Mutating a nanobody against a SWIM-type domain

The starting design is a 121-residue nanobody (VHH) modelled against a SWIM-type domain-containing protein from an Acidobacteriota bacterium. Every structure and binding outcome here is a computed prediction, with no experimental measurement behind it.

Target sequence: MFKLVLSNPEKQLKNGFEKCRQMHPKVSINGAIGNYHVIGNENKYNVKLFRDERGQKIAECCCKANENGMFCYHIAAAVLAHTGIMRQRQAA

Starting nanobody: QVQLQESGGGLVQAGGSLRLSCAASGTTVSGKNMGWYRQAPGKEREFVAAITRYDVEVYADSVKGRFTISRDNAKNTVYLQMNSLKPEDTAVYYCAVDERKRPYYREFDYWGQGTQVTVSS

Structure prediction before any mutation:
């Protein structure tokens, strides 16, 4: 899996967010926050969102596009879910 | 004046199903983040499900595979289909809308009054 740096998620994931409108992916936590199951049509994908040792936001996905160093809609879907979860924890 | 009206709650036996509705007025559900939360007596309000402005569905682990969120833009309504209900699902369920145009989920601006769901053994 390629570690993709999310330096500007709104720009980097723009096409992925629009693809989500077609795919209607379902996202849930896979064991711990930062680890997500993303279900598109029929396949499950694992997405990891974390910070590296330098504090950079990193995304990884087990899909074919990620193997080619590309941002996929699975990462976009996971970022949407992650942001909501992190915001809710702060409000609690 | 944004208003959200939940309906469809009630008493159901464990294993049963209910569909909650959230009708919006003063705003549209299309293209916005919408969410469902629940609160049981003596507990904090907890996240159940959301549908993002990009139609990504997000579920709490406790409800995944059992609950489905959807929206009907023509009826300006968001639904929560609840299957295989358990006593632990007993709570007041609240609908919420985020009026922001951000690409990702942050926070909800308006909330409904809630609808009671009671699941008996």
């Amino acid at each position: 899996m390629f570690k993709l740096v999310l330096s500007n998620p709104e720009k980097q994931l723009k096409n992925g967010f629009e693809k989500c409108r077609q795919m209607h992916p379902k996202v849930s936590i896979n064991g711990a926050i930062g680890n997500y199951h993303v279900i598109g049509n029929e396949n499950k994908y694992n997405v990891k969102l974390f910070r590296d040792e330098r504090g950079q936001k990193i995304a990884e996905c087990c899909c074919k596009a990620n193997e080619n160093g590309m941002f996929c809609y699975h990462i976009a879907a996971a970022v949407l879910a992650h942001t909501g979860i992190m915001r809710q924890r702060q409000a609690a | 004046q944004v208003q959200l009206q939940e309906s469809g709650g009630g008493l159901v036996q464990a294993g049963g199903s209910l569909r909650l509705s959230c009708a919006a007025s003063g705003t549209t559900v299309s293209g916005k983040n919408m969410g469902w939360y629940r609160q049981a007596p003596g507990k904090e309000r907890e996240f159940v499900a959301a549908i993002t402005r990009y139609d990504v569905e997000v579920y709490a682990d406790s409800v995944k595979g059992r609950f489905t969120i959807s929206r009907d833009n023509a009826k300006n309504t968001v639904y929560l289909q609840m299957n295989s209900l358990k006593p632990e699902d007993t709570a007041v369920y609240y609908c919420a809308v985020d009026e922001r145009k951000r690409p990702y989920y942050r926070e909800f601006d308006y909330w409904g009054q809630g609808t009671q769901v009671t699941v008996s053994s």

Residues are numbered sequentially along each chain, without an antibody numbering scheme. The nanobody's CDR2 pairs backbone to backbone with the target's Pro25 to Val27 stretch and leans on the helices carrying Phe17, Arg21 and Leu80. CDR3 reaches the target's Glu10 and follows its last helix from Leu80 to Arg87, while the nanobody's framework residues Tyr37 and Phe47 meet the target's Gln88. Each variant is compared with the parent sequence, meaning the best design so far.

1. Tyr54 in CDR2 rests against the target's Phe17, Arg21 and Leu80, and shares a backbone hydrogen bond with Arg21. What is the net effect of Y54D on binding? A large predicted loss, so the parent stays. The model cannot place this variant on the target with confidence. Aspartate may be too short to cover the patch, while bringing a charge close to nonpolar surface.

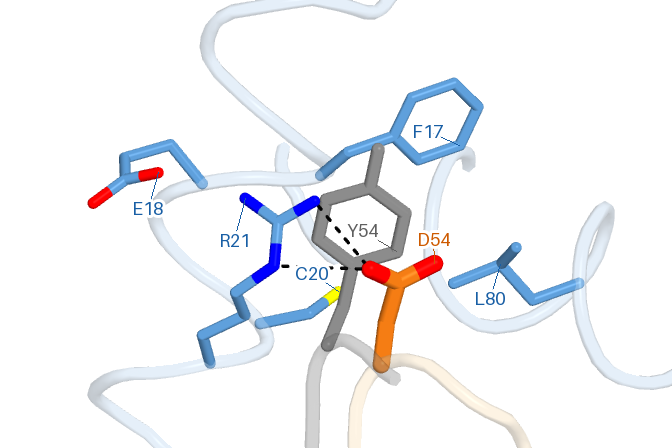
Y54D beside the target's Phe17, Arg21 and Leu80, with the old side chain gray, the new one orange and target residues blue. Dashes in these pictures mark polar contacts in a single prediction; the text counts only contacts that most of the models share.

2. Tyr59 in CDR2 lies against the target's Lys26 and forms a backbone hydrogen bond with its Val27. Would swapping the parent for the Y59Q variant improve our hit? No, it is a predicted setback and is not kept. Gln59 preserves the backbone bond but loses the Lys26 contact, and new hydrogen bonds elsewhere do not compensate. The ring may help support this edge of the interface.

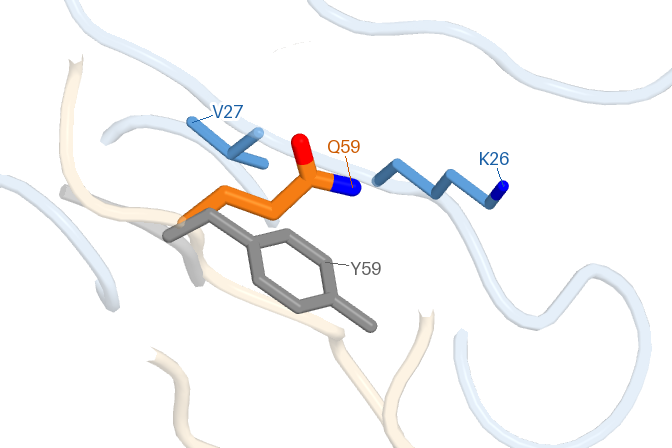
Y59Q with the target's Lys26 and Val27.

3. Glu57 in CDR2 pairs with the backbone of the target's Pro25 and Val27 and forms a salt bridge with its Lys26. What does E57M do to binding? It sharply weakens predicted binding and is dropped. No reliable bound arrangement emerges. Methionine can offer the same backbone groups, so the missing negative charge beside the lysine is a likely cause.

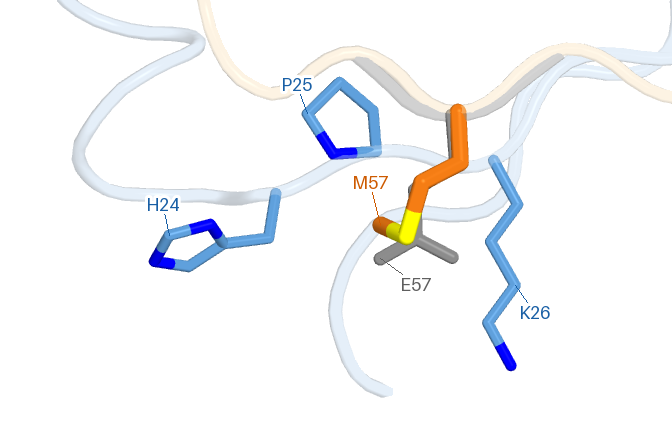
E57M near the target's His24, Pro25 and Lys26.

4. Arg53 in CDR2 hydrogen-bonds through its backbone to the target's Arg21, with their positive charges close together. Where does the R53Q variant stand relative to the parent sequence? About level in predicted binding, so Arg53 stays. Gln53 retains the hydrogen bond and removes the like-charge pairing. That repulsion apparently costs little, perhaps because water screens it.

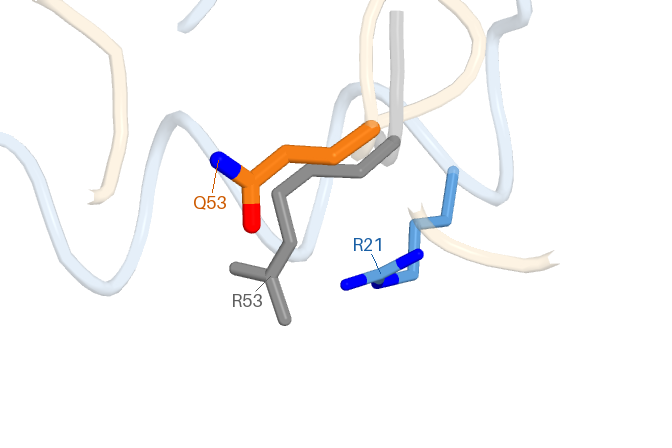
R53Q next to the target's Arg21.

5. Arg106 in CDR3 sits close to another positive charge, the target's Arg87. If R106W were made, would you call the result a stronger or weaker binder? Stronger, by prediction, and it becomes the parent sequence. Trp106 lies against the target's Gly84 and hydrogen-bonds to the backbone of its Leu80. Glycine leaves an open spot on a helix that a flat ring can cover, which probably adds to any benefit from removing the repulsion.

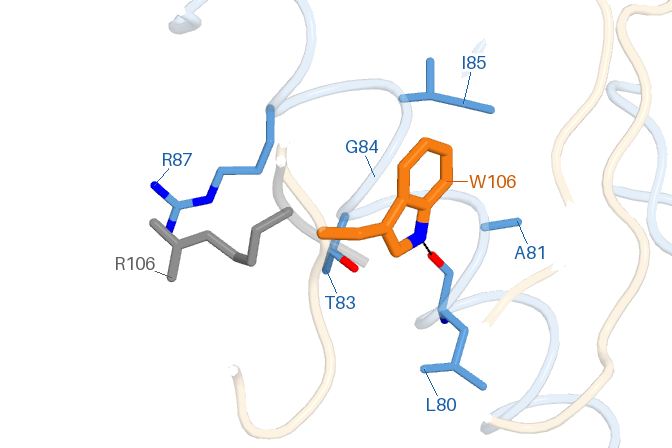
R106W along the target's helix from Leu80 to Arg87, including Gly84.

6. In the new parent, the nanobody's Tyr54 still touches the target's Phe17, Arg21 and Leu80. What is the net effect of Y54K on binding? A large computed loss, and tyrosine stays. Lys54 forms a salt bridge with the target's Glu18 and still reaches Arg21 and Leu80, but lets go of Phe17. A positive charge may be poorly suited to a spot beside Arg21, even with an acid to pair with.

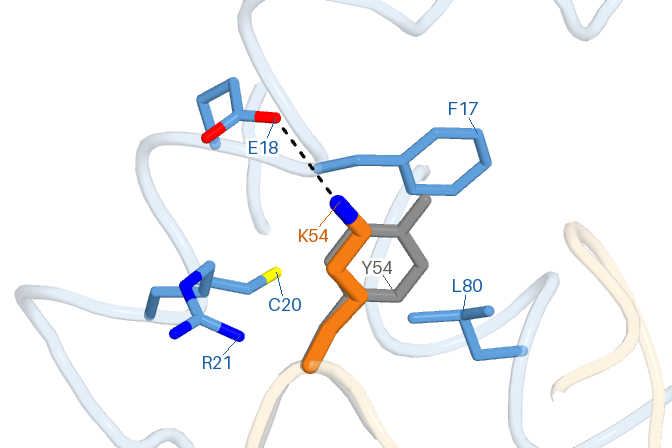
Y54K among the target's Phe17, Glu18, Arg21 and Leu80.

7. Would the Y54E variant, which replaces that same ring over the target's Phe17, Arg21 and Leu80, improve our hit? No, it is predicted to be a lateral change, and the parent stands. Glu54 touches Leu80 and makes a backbone hydrogen bond with Arg21. Its charge may suit the arginine's surroundings enough to offset the lost ring, with more reach than aspartate has, although no salt bridge appears.

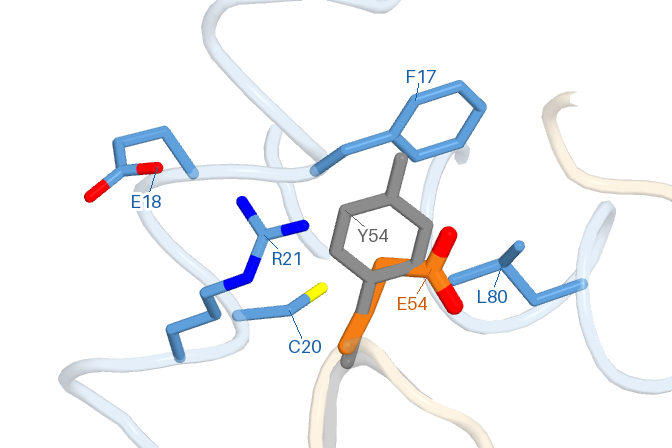
Y54E with the target's Phe17, Arg21 and Leu80.

8. What does Y54N do to binding, with a small amide in place of the tyrosine that touches the target's Phe17, Arg21 and Leu80? It weakens predicted binding and is set aside. Asn54 makes the same contacts as Glu54, so these alone do not explain the difference. This position may need either a broad ring or an acid of sufficient length, and asparagine is neither.

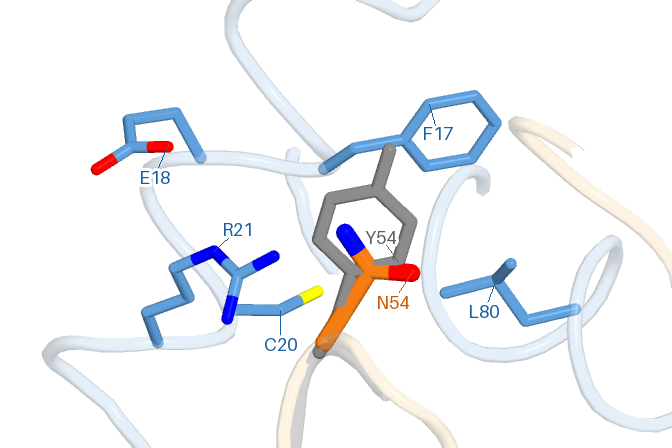
Y54N facing the target's Phe17, Arg21 and Leu80.

9. Pro103 in CDR3 rests against the target's Glu10. Where does the P103F variant stand relative to the parent sequence? Roughly level in the predictions, so it is not adopted. Phe103 keeps the Glu10 contact and also reaches the target's Phe17. Extra nonpolar contact here seems to bring no net benefit.

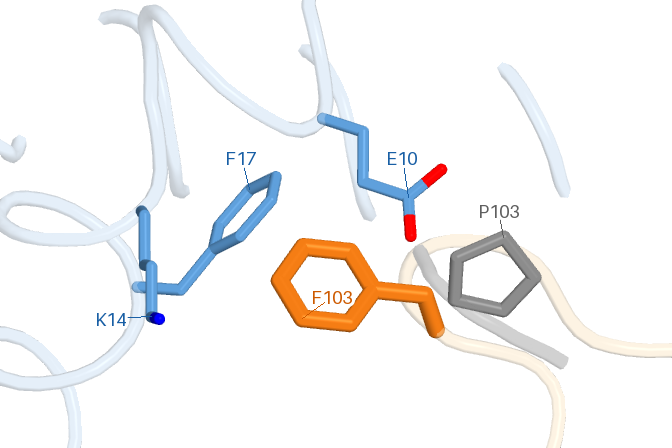
P103F near the target's Glu10, Lys14 and Phe17.

10. If P103H were made, replacing the same proline beside the target's Glu10, would the result be a stronger or weaker binder? Stronger, as computed, and His103 joins Trp106 in the parent sequence. The histidine only grazes Glu10, so direct contacts do not account for the gain. A polar side chain may suit this edge or let the loop settle differently.

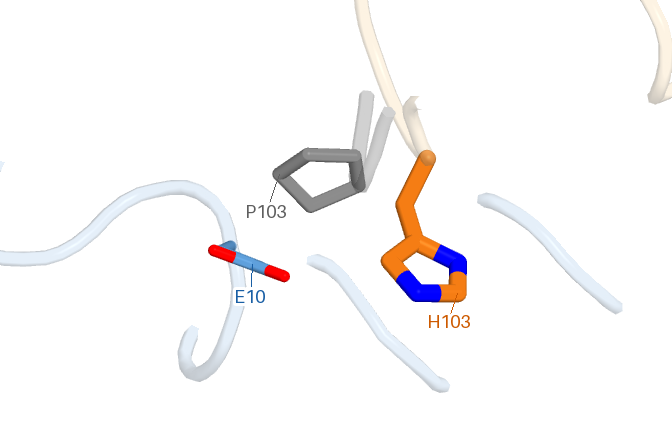
P103H beside the target's Glu10.

11. The nanobody's Glu57 now pairs with the backbone of the target's Pro25 and Val27 and lies against Lys26, without a salt bridge in this model. What is the net effect of E57W on binding? A large predicted loss, and glutamate stays. Trp57 keeps those contacts, but the nanobody's Tyr59 loses a backbone bond to the target's Ile29. As with methionine, giving up the acid near Lys26 is a plausible cause, and bulk may also disturb the pairing.

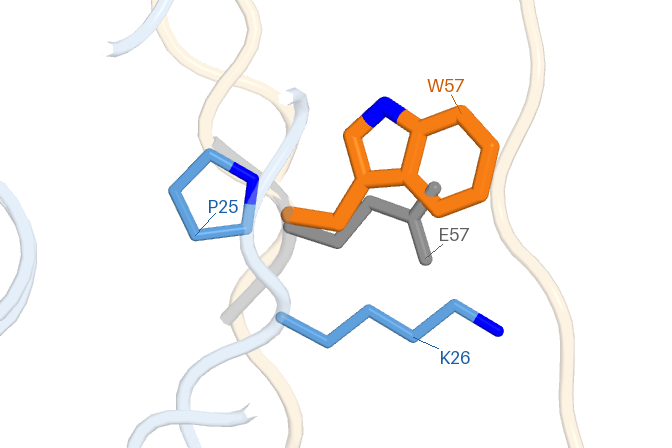
E57W against the target's Pro25 and Lys26.

12. Would the E57D variant, which shortens that glutamate beside the target's Pro25, Lys26 and Val27, improve our hit? No, the prediction is a lateral change, so the parent is retained. Asp57 preserves the backbone pairing and forms a salt bridge with Lys26. Both acids work while both nonpolar replacements fare badly, suggesting that charge matters more than length here.

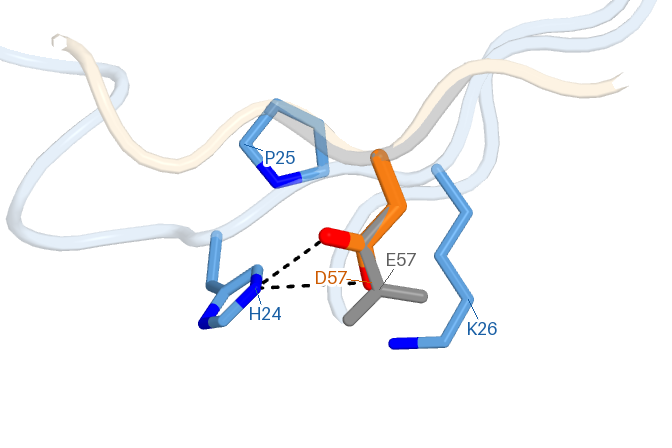
E57D with the target's His24, Pro25 and Lys26.

13. Glu107 in CDR3 lies along the target's Arg87 and forms a salt bridge with it. What does E107D do to binding? It strengthens predicted binding, and Asp107 is carried forward with His103 and Trp106. Aspartate keeps the salt bridge while making less side-chain contact. The contacts offer no clear reason for the gain, though a shorter side chain may lose less freedom on pairing.

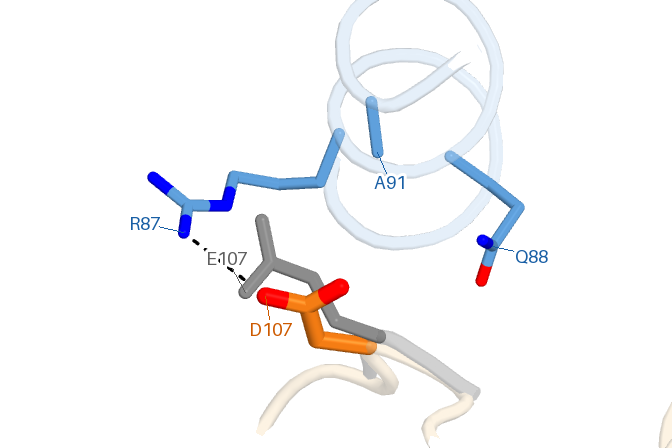
E107D near the target's Arg87, Gln88 and Ala91.

14. Val56 in CDR2 nestles among the target's Cys20, Pro25, Ala77 and Leu80. Where does the V56L variant stand relative to the parent sequence? Far behind in predicted binding, so valine stays. Leu56 trades Cys20 for the target's Val27 while keeping the other contacts. Both side chains are nonpolar, so the pocket probably fits valine's compact shape too closely to welcome leucine.

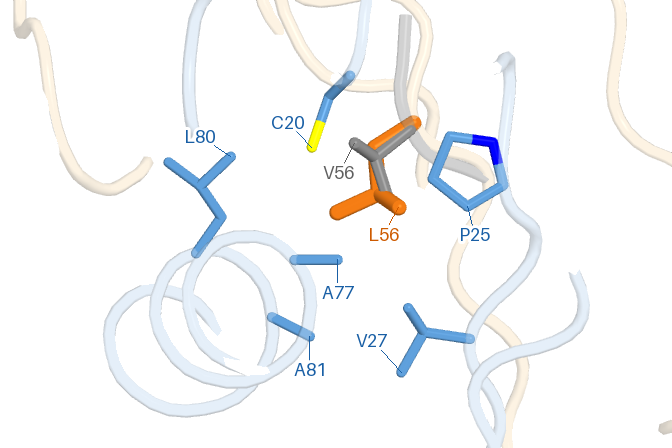
V56L among the target's Cys20, Pro25, Val27, Ala77 and Leu80.

15. Thr52 in CDR2 makes only faint contact with the target's Leu80. If T52W were made, would you expect a stronger or weaker binder? Much weaker, according to the model, and it is discarded. The variant has no dependable placement on the target. Faint contact need not mean spare room, and tryptophan may crowd the interface or distort CDR2.

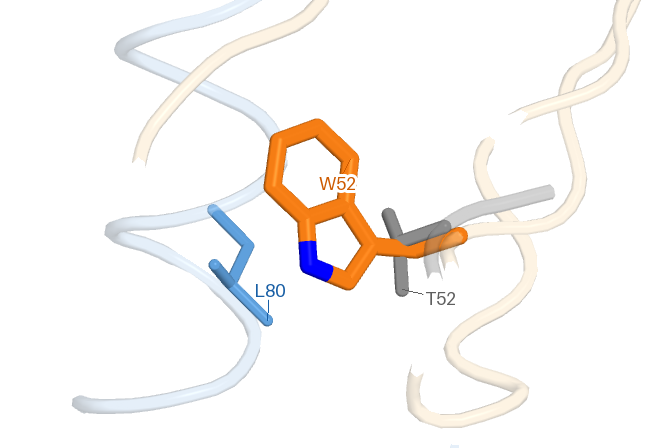
T52W beside the target's Leu80.

16. The nanobody's Trp106 now covers the target's Ala81, Gly84 and Ile85 and hydrogen-bonds to the Gly84 backbone. What is the net effect of W106Q on binding? A large predicted loss, leaving the parent unchanged. Gln106 merely brushes the target's Thr83, and nanobody contacts with the target's Ile29 and Ile85 disappear elsewhere. Since glutamine is also uncharged, tryptophan's advantage probably comes largely from its ring.

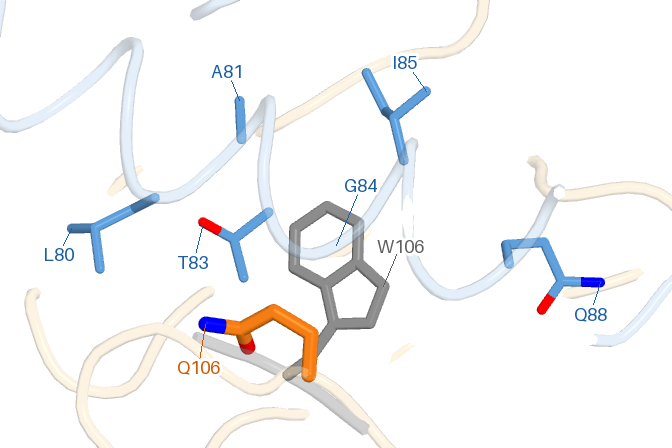
W106Q by the target's Ala81, Thr83, Gly84 and Ile85.

17. Would the W106R variant, which returns arginine in place of the ring over the target's Ala81, Gly84 and Ile85, improve our hit? No, it is a large predicted setback, and tryptophan stays. Arg106 lies against the target's Thr83 and Arg87 instead, and the nanobody's Tyr59 loses its backbone bond to the target's Ile29. Even with His103 and Asp107 present, the design appears to depend on covering the glycine patch.

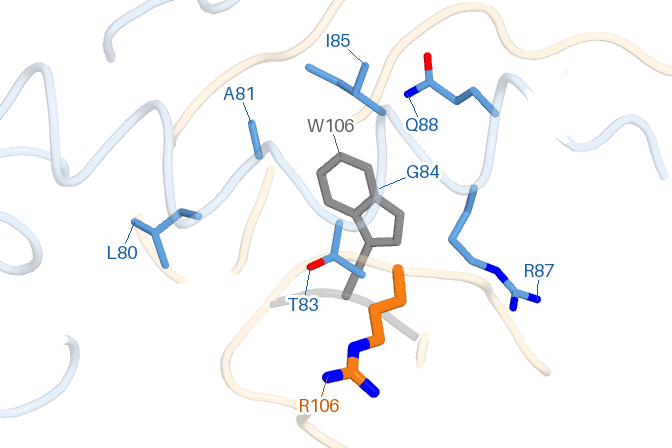
W106R with the target's Ala81, Thr83, Gly84, Ile85 and Arg87.

The best design overall is P103H/R106W/E107D, with all its mutations in CDR3. It is predicted to bind far better than the starting nanobody, and its interface is modelled with confidence.

Final nanobody: QVQLQESGGGLVQAGGSLRLSCAASGTTVSGKNMGWYRQAPGKEREFVAAITRYDVEVYADSVKGRFTISRDNAKNTVYLQMNSLKPEDTAVYYCAVDERKRHYYWDFDYWGQGTQVTVSS

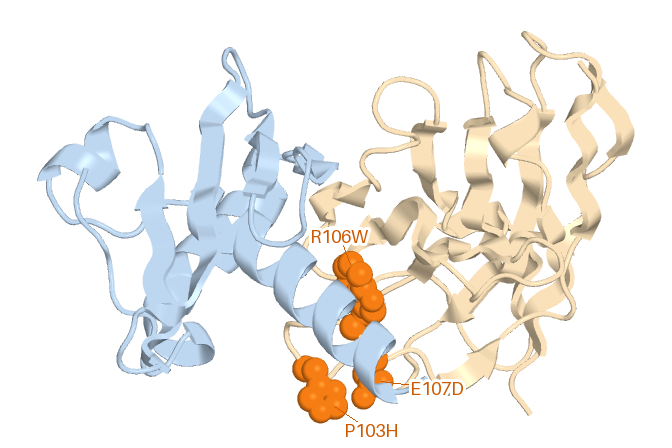
The whole final complex, with the target pale blue, the nanobody pale orange and the side chains that differ from the start as orange spheres.

What does this target want from a binder? The predictions favor a CDR2 that pairs with the backbone from the target's Pro25 to Ile29, with an acid at binder position 57 beside the target's Lys26 and tyrosine at 59. They favor compact valine at 56 in the pocket by the target's Cys20 and Leu80, and tyrosine or glutamate at 54 near its Arg21. In CDR3, they favor tryptophan at 106 over the target's Gly84, aspartate at 107 paired with its Arg87, and histidine at 103 for reasons the contacts leave open. Binder position 53 accepts arginine or glutamine.

The predictions argue against tryptophan at binder position 52, leucine at 56, nonpolar residues at 57 and glutamine at 59. They also disfavor lysine, aspartate or asparagine at 54, and glutamine or arginine at 106.